Biochemist: The target is a bacterial DUF4019 domain-containing protein, with this sequence: MTVPSLRVSLMTSSLAACLAAALAAQAPVDTAAALRTADTVAHAWLALVDKGEIAKSWDEAALSFQLAVTKTKWTQLVVSARGPFEPFGARHQILARYTTDPPNAPPGQYVLLQYKTDVSGGRQVVETVVPTLDGKRGWRISGYFVRLEQ

The starting minibinder is: QAVAYADSVNSDDGSGSFVMIFPSLNPPDDPVDAIIDAALMLLRWRLPDGKGSSRRARRARRALRRLRRRARREGMTPEEVLREVARIL

Folding the sequences together gives this model.
Amino acid sequence: MTVPSLRVSLMTSSLAACLAAALAAQAPVDTAAALRTADTVAHAWLALVDKGEIAKSWDEAALSFQLAVTKTKWTQLVVSARGPFEPFGARHQILARYTTDPPNAPPGQYVLLQYKTDVSGGRQVVETVVPTLDGKRGWRISGYFVRLEQ
Amino acid sequence: QAVAYADSVNSDDGSGSFVMIFPSLNPPDDPVDAIIDAALMLLRWRLPDGKGSSRRARRARRALRRLRRRARREGMTPEEVLREVARIL
């Protein structure tokens, strides 16, 4: 009969609780969930842009996006760059890549998304959208690039 | 801390209508350099983790570096540079 086995069991239970708390505090990023959330946020943000709510798309963008371009300038850029292709239609994701250490950008949580998007005249564009985890605000758009599909 | 750079290109026929905003640490003041740096960053970011760059990616990086030299030599505008970047990517 081993009373030491009971003490080991109690220490094991206490250690497991401490380890569980430590693992929860340092839990690895669920990359699949981040990719799904990023795609959802990107579609919601692009819907604002598509329906002409450009000022709101800026308001809901990441801080880094807002620091890079004024709301007024963003509105001018969007109208200029996207106008000839409107309406923007169906989007098909062609790339989704999660990283915490993007080249030449601050460490954080980023998702690089690329869509092949149907546009006017039977053409397609490639849209690059970069959701990032923006502190307490959650996932927000930090990057946008569009080019004609060749 | 993180500063995305923004620029756009518009052309009469819509063929050169582009916009680029991208997260960047310490973007250069020169918008031409900022556009090319963002393009190089995108190419590296597109690569699968743990894999070396493809021949296509290496050719694109070389083309972007040549474009930077050409842009400086010829005084290319940000609009002209962004149009070339869109073709290379």

Structural biologist: All the structures and binding effects here are computed, not measured.

Biochemist: Binder F18 sits in the first strand, just grazing target A81, V146 and R147. What does F18A do to affinity?

Structural biologist: It raises the predicted affinity, so this variant becomes the parent sequence. Alanine still grazes target V146 and R147. Binder S17 gains hydrogen bonds to the backbones of target A81 and L148, and binder A86 settles against target R147, although binder V19 loses some packing. Removing a bulky, little-used ring may let the strand pair more closely with the target.

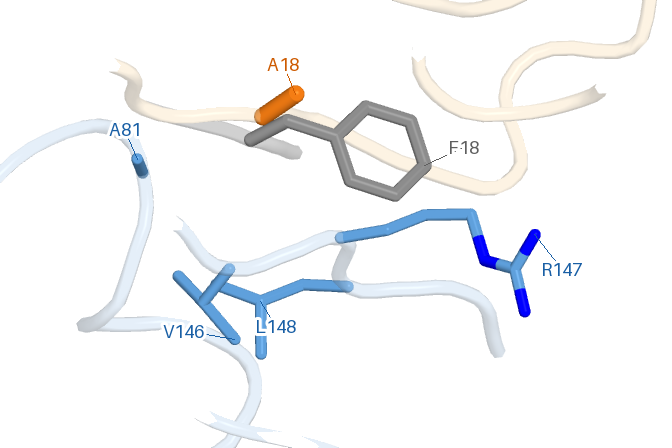
F18A is shown near target A81, V146, R147 and L148, with the old side chain gray, the new one orange and target residues blue. These views use one predicted model apiece and draw its polar contacts as dashes; the text counts only contacts that most of the models share.

Biochemist: Binder D7 lies against target L77, and binder R44 against target P103. Binder I21 contacts target F65, V69 and W74, with a backbone hydrogen bond to Y144. Does D7L+I21V+R44F bring stronger binding than the parent sequence?

Structural biologist: No, predicted binding is about the same, and the parent sequence stays. Valine keeps the backbone bond and target F65 and W74, but loses V69. Leucine only brushes target L77, and phenylalanine takes over the contact with target P103. The substitutions may each be harmless, or their effects may cancel.

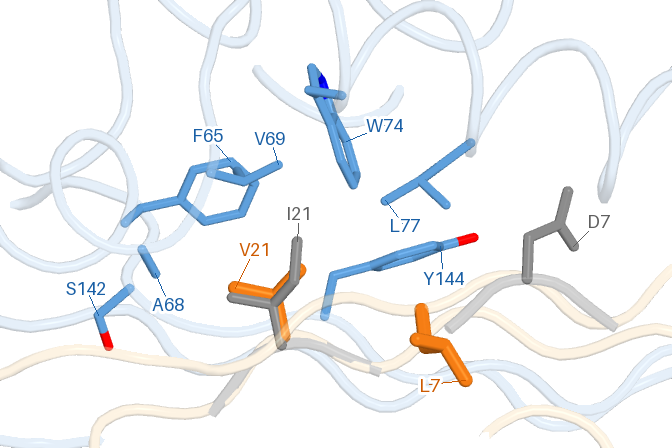
I21V and D7L are shown with target F65, V69, W74, L77 and Y144.

Biochemist: Binder D12 has no steady target contact, while L42, in the binder's first helix, rests on target L112 and F145. Will the target be bound less tightly after D12R+L42I?

Structural biologist: Yes, less tightly in the prediction. Arginine finds no steady partner either, and isoleucine loses target F145 and hardly reaches L112. Branching nearer the backbone may fit this hydrophobic patch less well, though the charge reversal could also matter.

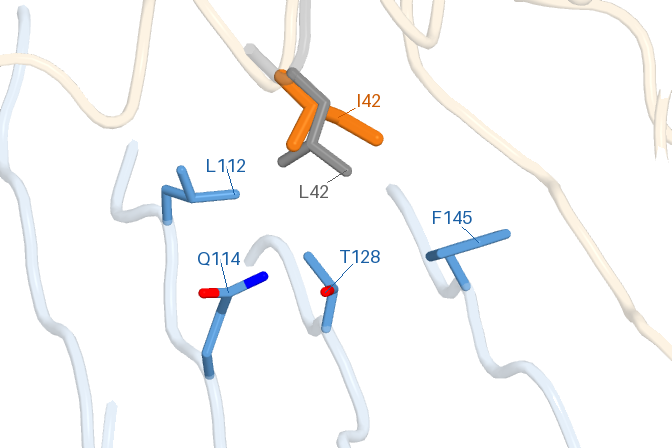
L42I is shown with target L112, Q114, T128 and F145.

Biochemist: In the parent sequence, binder A2 sits against target A68. What does A2R do to affinity?

Structural biologist: It lowers the computed affinity. Arginine leaves target A68 and only skims S64 and P106. A new salt bridge between binder D7 and target K73 does not make up the difference. A small side chain probably tucks in here more easily than a long, charged one.

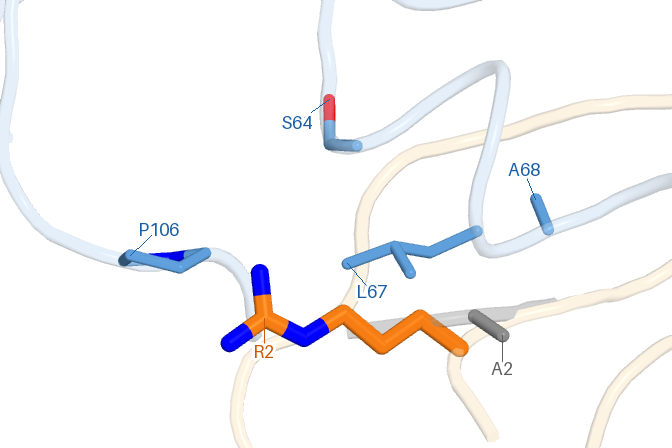
A2R is shown with target S64, L67, A68 and P106.

Biochemist: Binder P23, in the loop after the strand, contacts target A105 and Y110, and binder L89 contacts target F145. Does P23L+L89V strengthen binding?

Structural biologist: No, predicted binding weakens sharply. Leucine lies against target S64 and P106 instead, and the shorter valine scarcely reaches target F145. Losing proline's rigidity could unsettle the loop, but lost hydrophobic contact at the binder's tail is also plausible.

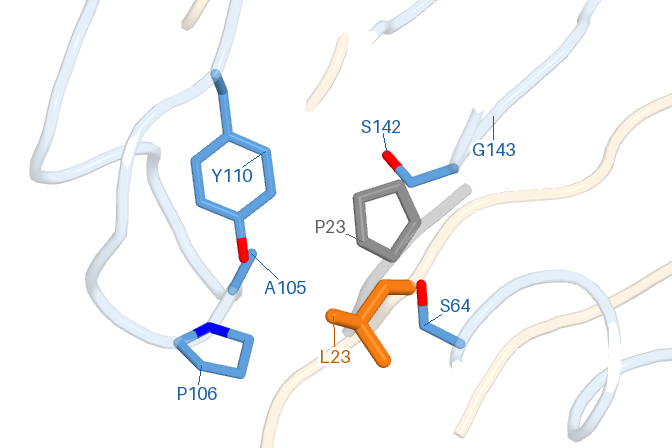
P23L is shown with target S64, A105, P106 and Y110.

Biochemist: Binder I21 sits against target F65, V69 and W74, binder D37 grazes target N104, and binder R44 lies on target P103. Is the target held less tightly after I21L+D37E+R44H?

Structural biologist: Yes, the modelled binding is weaker. Glutamate gains a hydrogen bond to target N104, and histidine keeps target P103. Leucine retains the backbone bond to target Y144 but loses W74. It may suit this strand position less well than a beta-branched residue, though it is not tested alone.

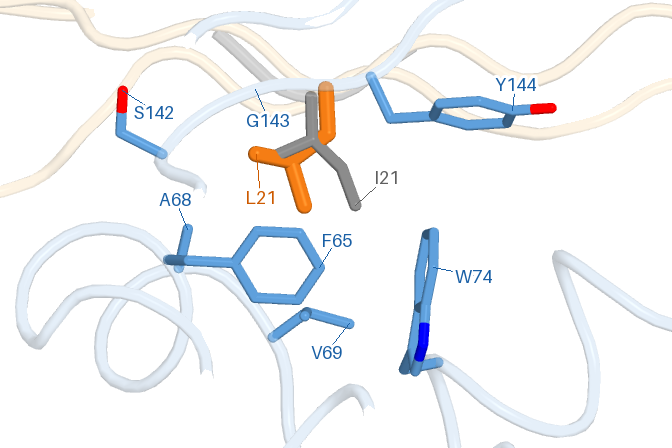
I21L is shown with target F65, V69, W74 and Y144.

Biochemist: Binder P23 touches target A105 and Y110, binder D49 has no steady partner, and binder A86 nestles against target R147, hydrogen bonding through its backbone. What does P23I+D49E+A86Q do to affinity?

Structural biologist: It greatly lowers the predicted affinity. The variant has no reliable placement on the target, so I cannot describe new contacts. A changed loop shape or crowding near target R147 could be responsible.

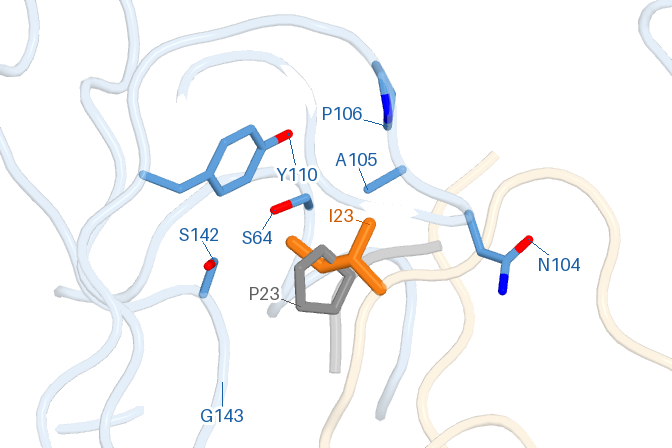
P23I is shown with target N104, A105, P106 and Y110.

Biochemist: Binder V3 brushes target A68, binder M41 lies on target P103 and N104, and binder P23 is still by target A105 and Y110. Does V3I+P23Y+M41I give stronger binding?

Structural biologist: No, binding is expected to be much weaker. I41 keeps methionine's partners, while I3 has no steady contact. Tyrosine moves to target S64 and P106, and binder F22 and L42 lose target V130 and L112, respectively. The recurring losses when proline 23 is replaced suggest that it shapes this loop, although other substitutions accompany each replacement.

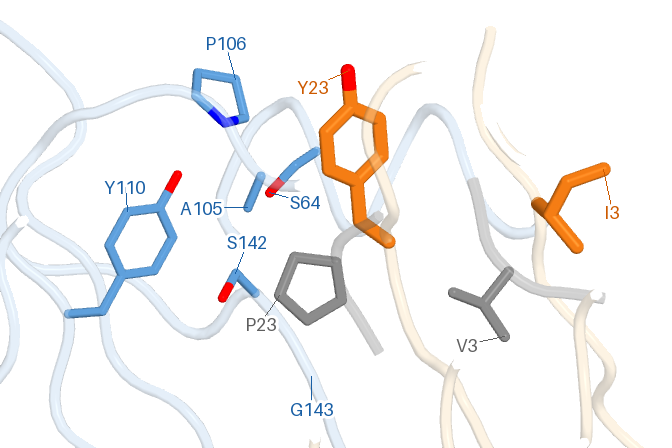
P23Y and V3I are shown with target S64, A105, P106 and Y110.

Biochemist: Binder Y5 contacts target V69 and L77, and binder D7 also meets L77. Binder L25 lies on target A105 and P106, with a backbone hydrogen bond to N104. Will Y5F+D7V+L25P loosen the grip?

Structural biologist: Yes, greatly, according to the prediction. Phenylalanine makes no steady contact, and valine only grazes target L77. Proline lies along target N104, A105 and P106, but the backbone bond is gone. Proline has no amide hydrogen to donate, which may explain part of the loss.

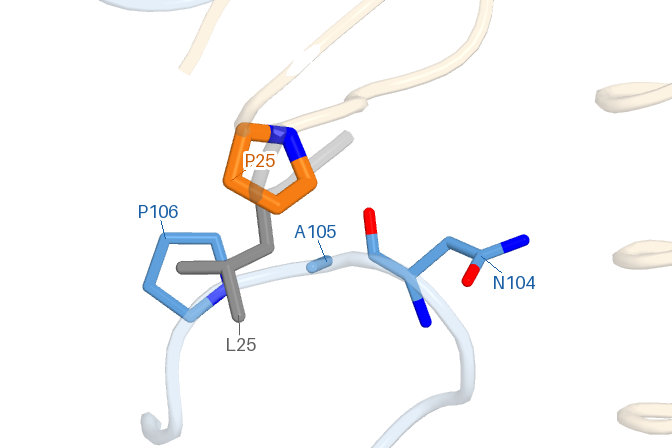
L25P is shown with target N104, A105 and P106.

Biochemist: Binder A18 lightly touches target V146 and R147, binder L25 follows the target's N104 to P106 loop, and binder D49 has no steady contact. What does A18W+L25W+D49W do to affinity?

Structural biologist: Computed affinity falls steeply, and the complex is too uncertain to read contacts from. Tryptophan at 18 restores bulk where trimming helped, and at 25 it may crowd the target loop, but their effects cannot be separated.

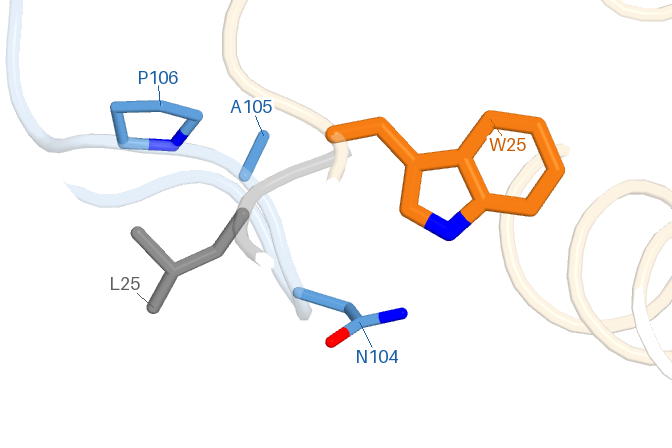
L25W is shown with target N104, A105 and P106, with the variant laid onto the parent sequence's pose.

Biochemist: Binder I21 occupies the patch of target F65, V69 and W74. Binder F22 contacts target V130, and binder R46 contacts target L95. Does I21T+F22I+R46Y bind more strongly than the parent sequence?

Structural biologist: No, it is predicted to bind far more weakly, with no trustworthy bound arrangement. Threonine is shaped like valine but would bring a hydroxyl into a hydrophobic site. That is one possible cause, and losing the ring at 22 or the arginine at 46 could contribute.

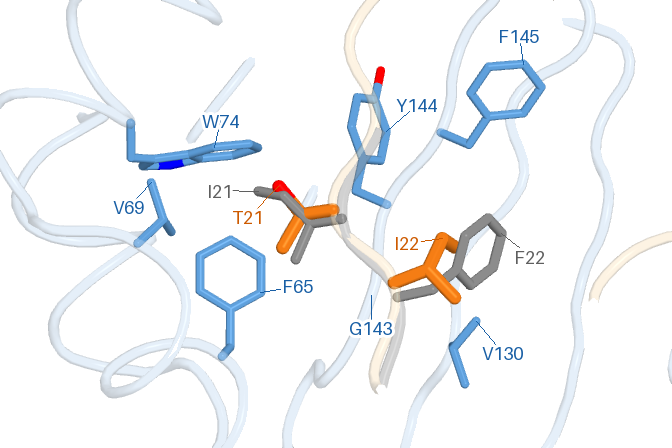
I21T and F22I are shown with target F65, V69, W74, V130 and F145.

Biochemist: With binder I21 on that same patch, and binder L47 and P48 just brushing target R97, will the target be bound less tightly after I21F+L47R+P48K?

Structural biologist: Yes, much less tightly in the model. Phenylalanine spreads onto target A68, S142 and G143 but loses W74, and binder S17 loses its backbone bond to target L148. The ring may be too large for the strand to sit properly. R47 has no steady contact, and K48 lies against target R97, so added positive charge there might also hurt.

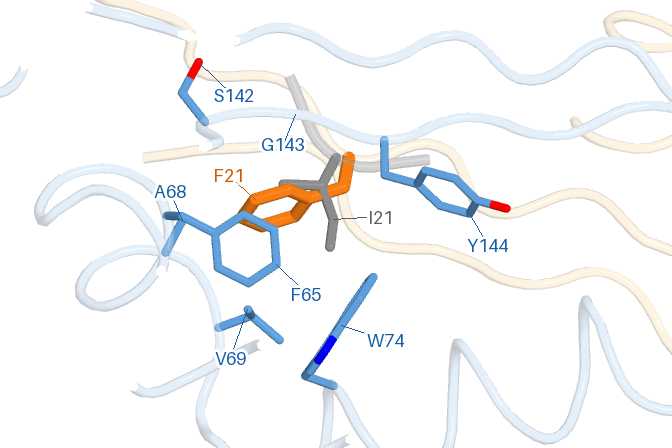
I21F is shown with target F65, A68, V69, W74, S142 and G143.

Biochemist: Binder S17 hydrogen bonds to the backbones of target A81 and L148. Binder P23 contacts target A105 and Y110, and binder L89 contacts target F145. What does S17G+P23A+L89K do to affinity?

Structural biologist: It lowers the predicted affinity a great deal. Glycine loses those hydrogen bonds, alanine makes only glancing contacts, and lysine leaves target F145 to skim R147, E149 and Q150. Several sites loosen together, so none can take the blame alone.

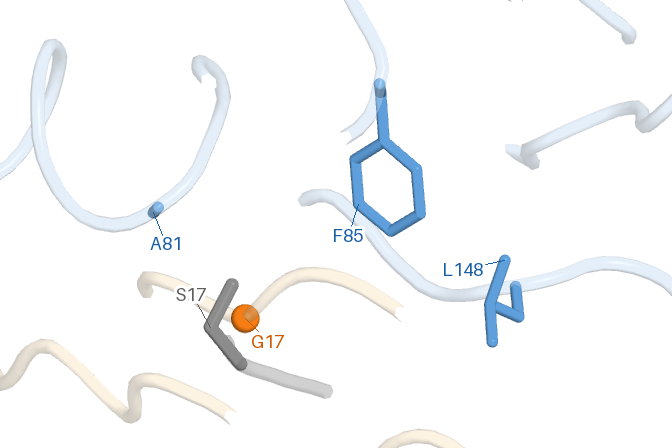
S17G is shown with target A81, F85 and L148.

Biochemist: Does S17P alone, replacing the binder serine that bonds to target A81 and L148, bring stronger binding?

Structural biologist: No, predicted binding roughly matches the parent sequence, which stays. Proline gives up the hydrogen bonds but fits against target A81, F85, V125 and V146. Hydrophobic packing appears to compensate, so those bonds are not indispensable.

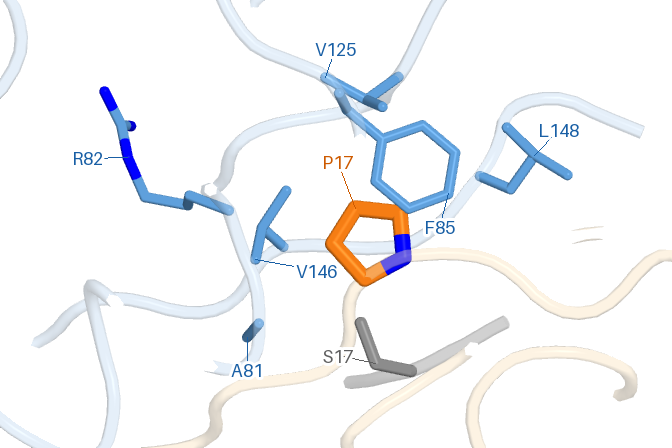
S17P is shown with target A81, F85, V125, V146 and L148.

Biochemist: Binder I21 contacts target F65, V69 and W74, while binder S24 grazes target N104, A105 and P106. Will I21V+S24L leave the target less tightly bound?

Structural biologist: No, it is predicted to be bound more tightly, and this becomes the parent sequence. Valine keeps target F65, W74 and the backbone bond to Y144. Leucine touches the target loop as lightly as serine did, while binder P23 shifts from target A105 and Y110 to S142. These contacts do not clearly explain the gain. I21V also appeared in a neutral variant, which hints at S24L without isolating it.

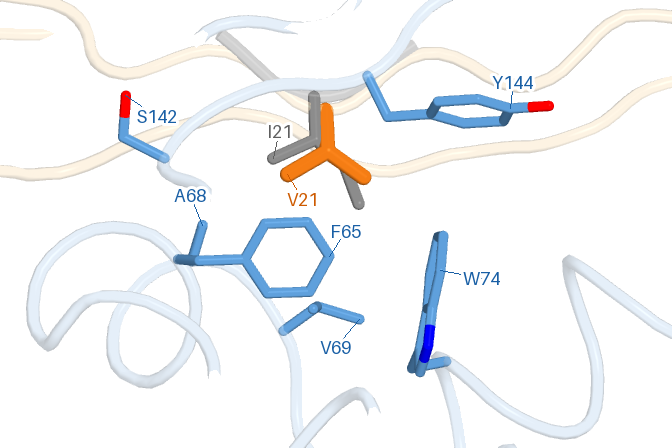
I21V is shown with target F65, V69, W74, S142 and Y144.

Biochemist: Binder D7 now only brushes target L77, and binder M41 rests on target P103 and N104. Binder W45 covers target T99, P102, P103, Y110, L112 and V130, with a backbone hydrogen bond to R97. What does D7Y+M41V+W45M do to affinity?

Structural biologist: It raises the computed affinity, and all three substitutions enter the parent sequence. Tyrosine only grazes target L77, valine keeps target N104, and methionine keeps target P102, Y110, L112 and V130. Binder F22 gains target A105 and binder P23 gains target S64 and P106, while some contacts with target F145 are lost. Smaller helix side chains may let the neighboring binder loop settle better, but no single substitution can be credited.

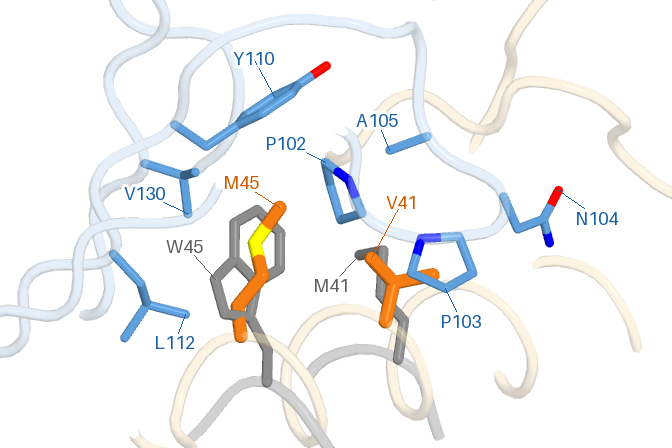
W45M and M41V are shown with target P102, P103, N104, Y110, L112 and V130.

Biochemist: Binder M45 lies among target P102, Y110, L112 and V130. Binder A86 sits against target F145 and R147, with a backbone hydrogen bond to R147. Does M45D+A86W strengthen binding?

Structural biologist: No, predicted binding weakens drastically, and no dependable pose emerges. Aspartate would put a charge in a hydrophobic pocket, and tryptophan may not fit where alanine did. Either could account for it.

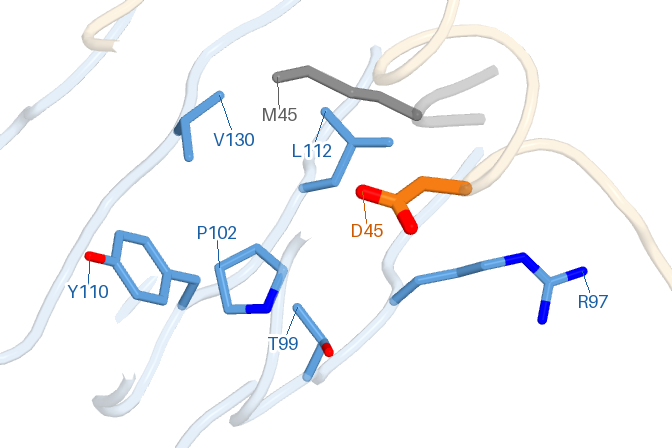
M45D is shown with target P102, Y110, L112 and V130.

Biochemist: Which design comes out best overall?

Structural biologist: The one carrying D7Y+F18A+I21V+S24L+M41V+W45M. It is predicted to bind far better than the starting design, with a confidently modelled interface. Its sequence is: QAVAYAYSVNSDDGSGSAVMVFPLLNPPDDPVDAIIDAALVLLRMRLPDGKGSSRRARRARRALRRLRRRARREGMTPEEVLREVARIL

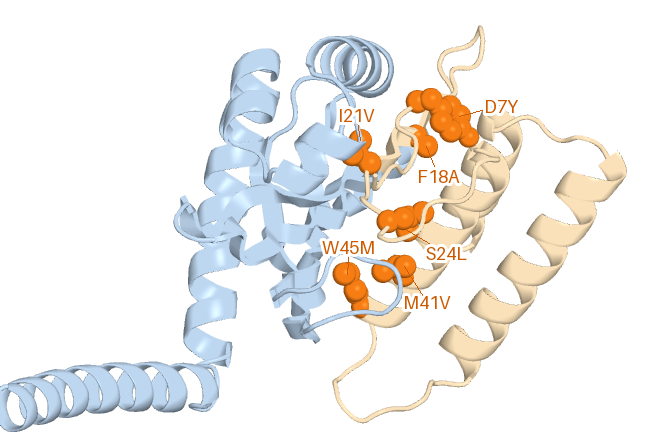
The whole final complex is shown with the target pale blue, the binder pale orange and side chains that differ from the start as orange spheres.

Biochemist: What does this target want from a binder?

Structural biologist: The predictions favor a strand whose backbone at binder positions 17, 19 and 21 pairs with target L148, V146 and Y144. They favor alanine at binder 18, serine or proline at 17, and valine or isoleucine at 21, facing target F65, V69 and W74. In the binder loop that follows, they favor keeping F22 against target V130, proline at 23, and leucine at 25 with its backbone bond to target N104.

Binder 45 suits a hydrophobic side chain, such as methionine, against target P102, Y110, L112 and V130. Near target F145 and R147, the best design keeps a small alanine at binder 86 and leucine at 89.

The predictions argue against bulk at binder 18, arginine at 2, replacing proline 23, polar or aromatic residues at 21, and charge at 45. Only the preferences at 2, 17 and 18 rest on single substitutions; the rest are inferred from combined changes.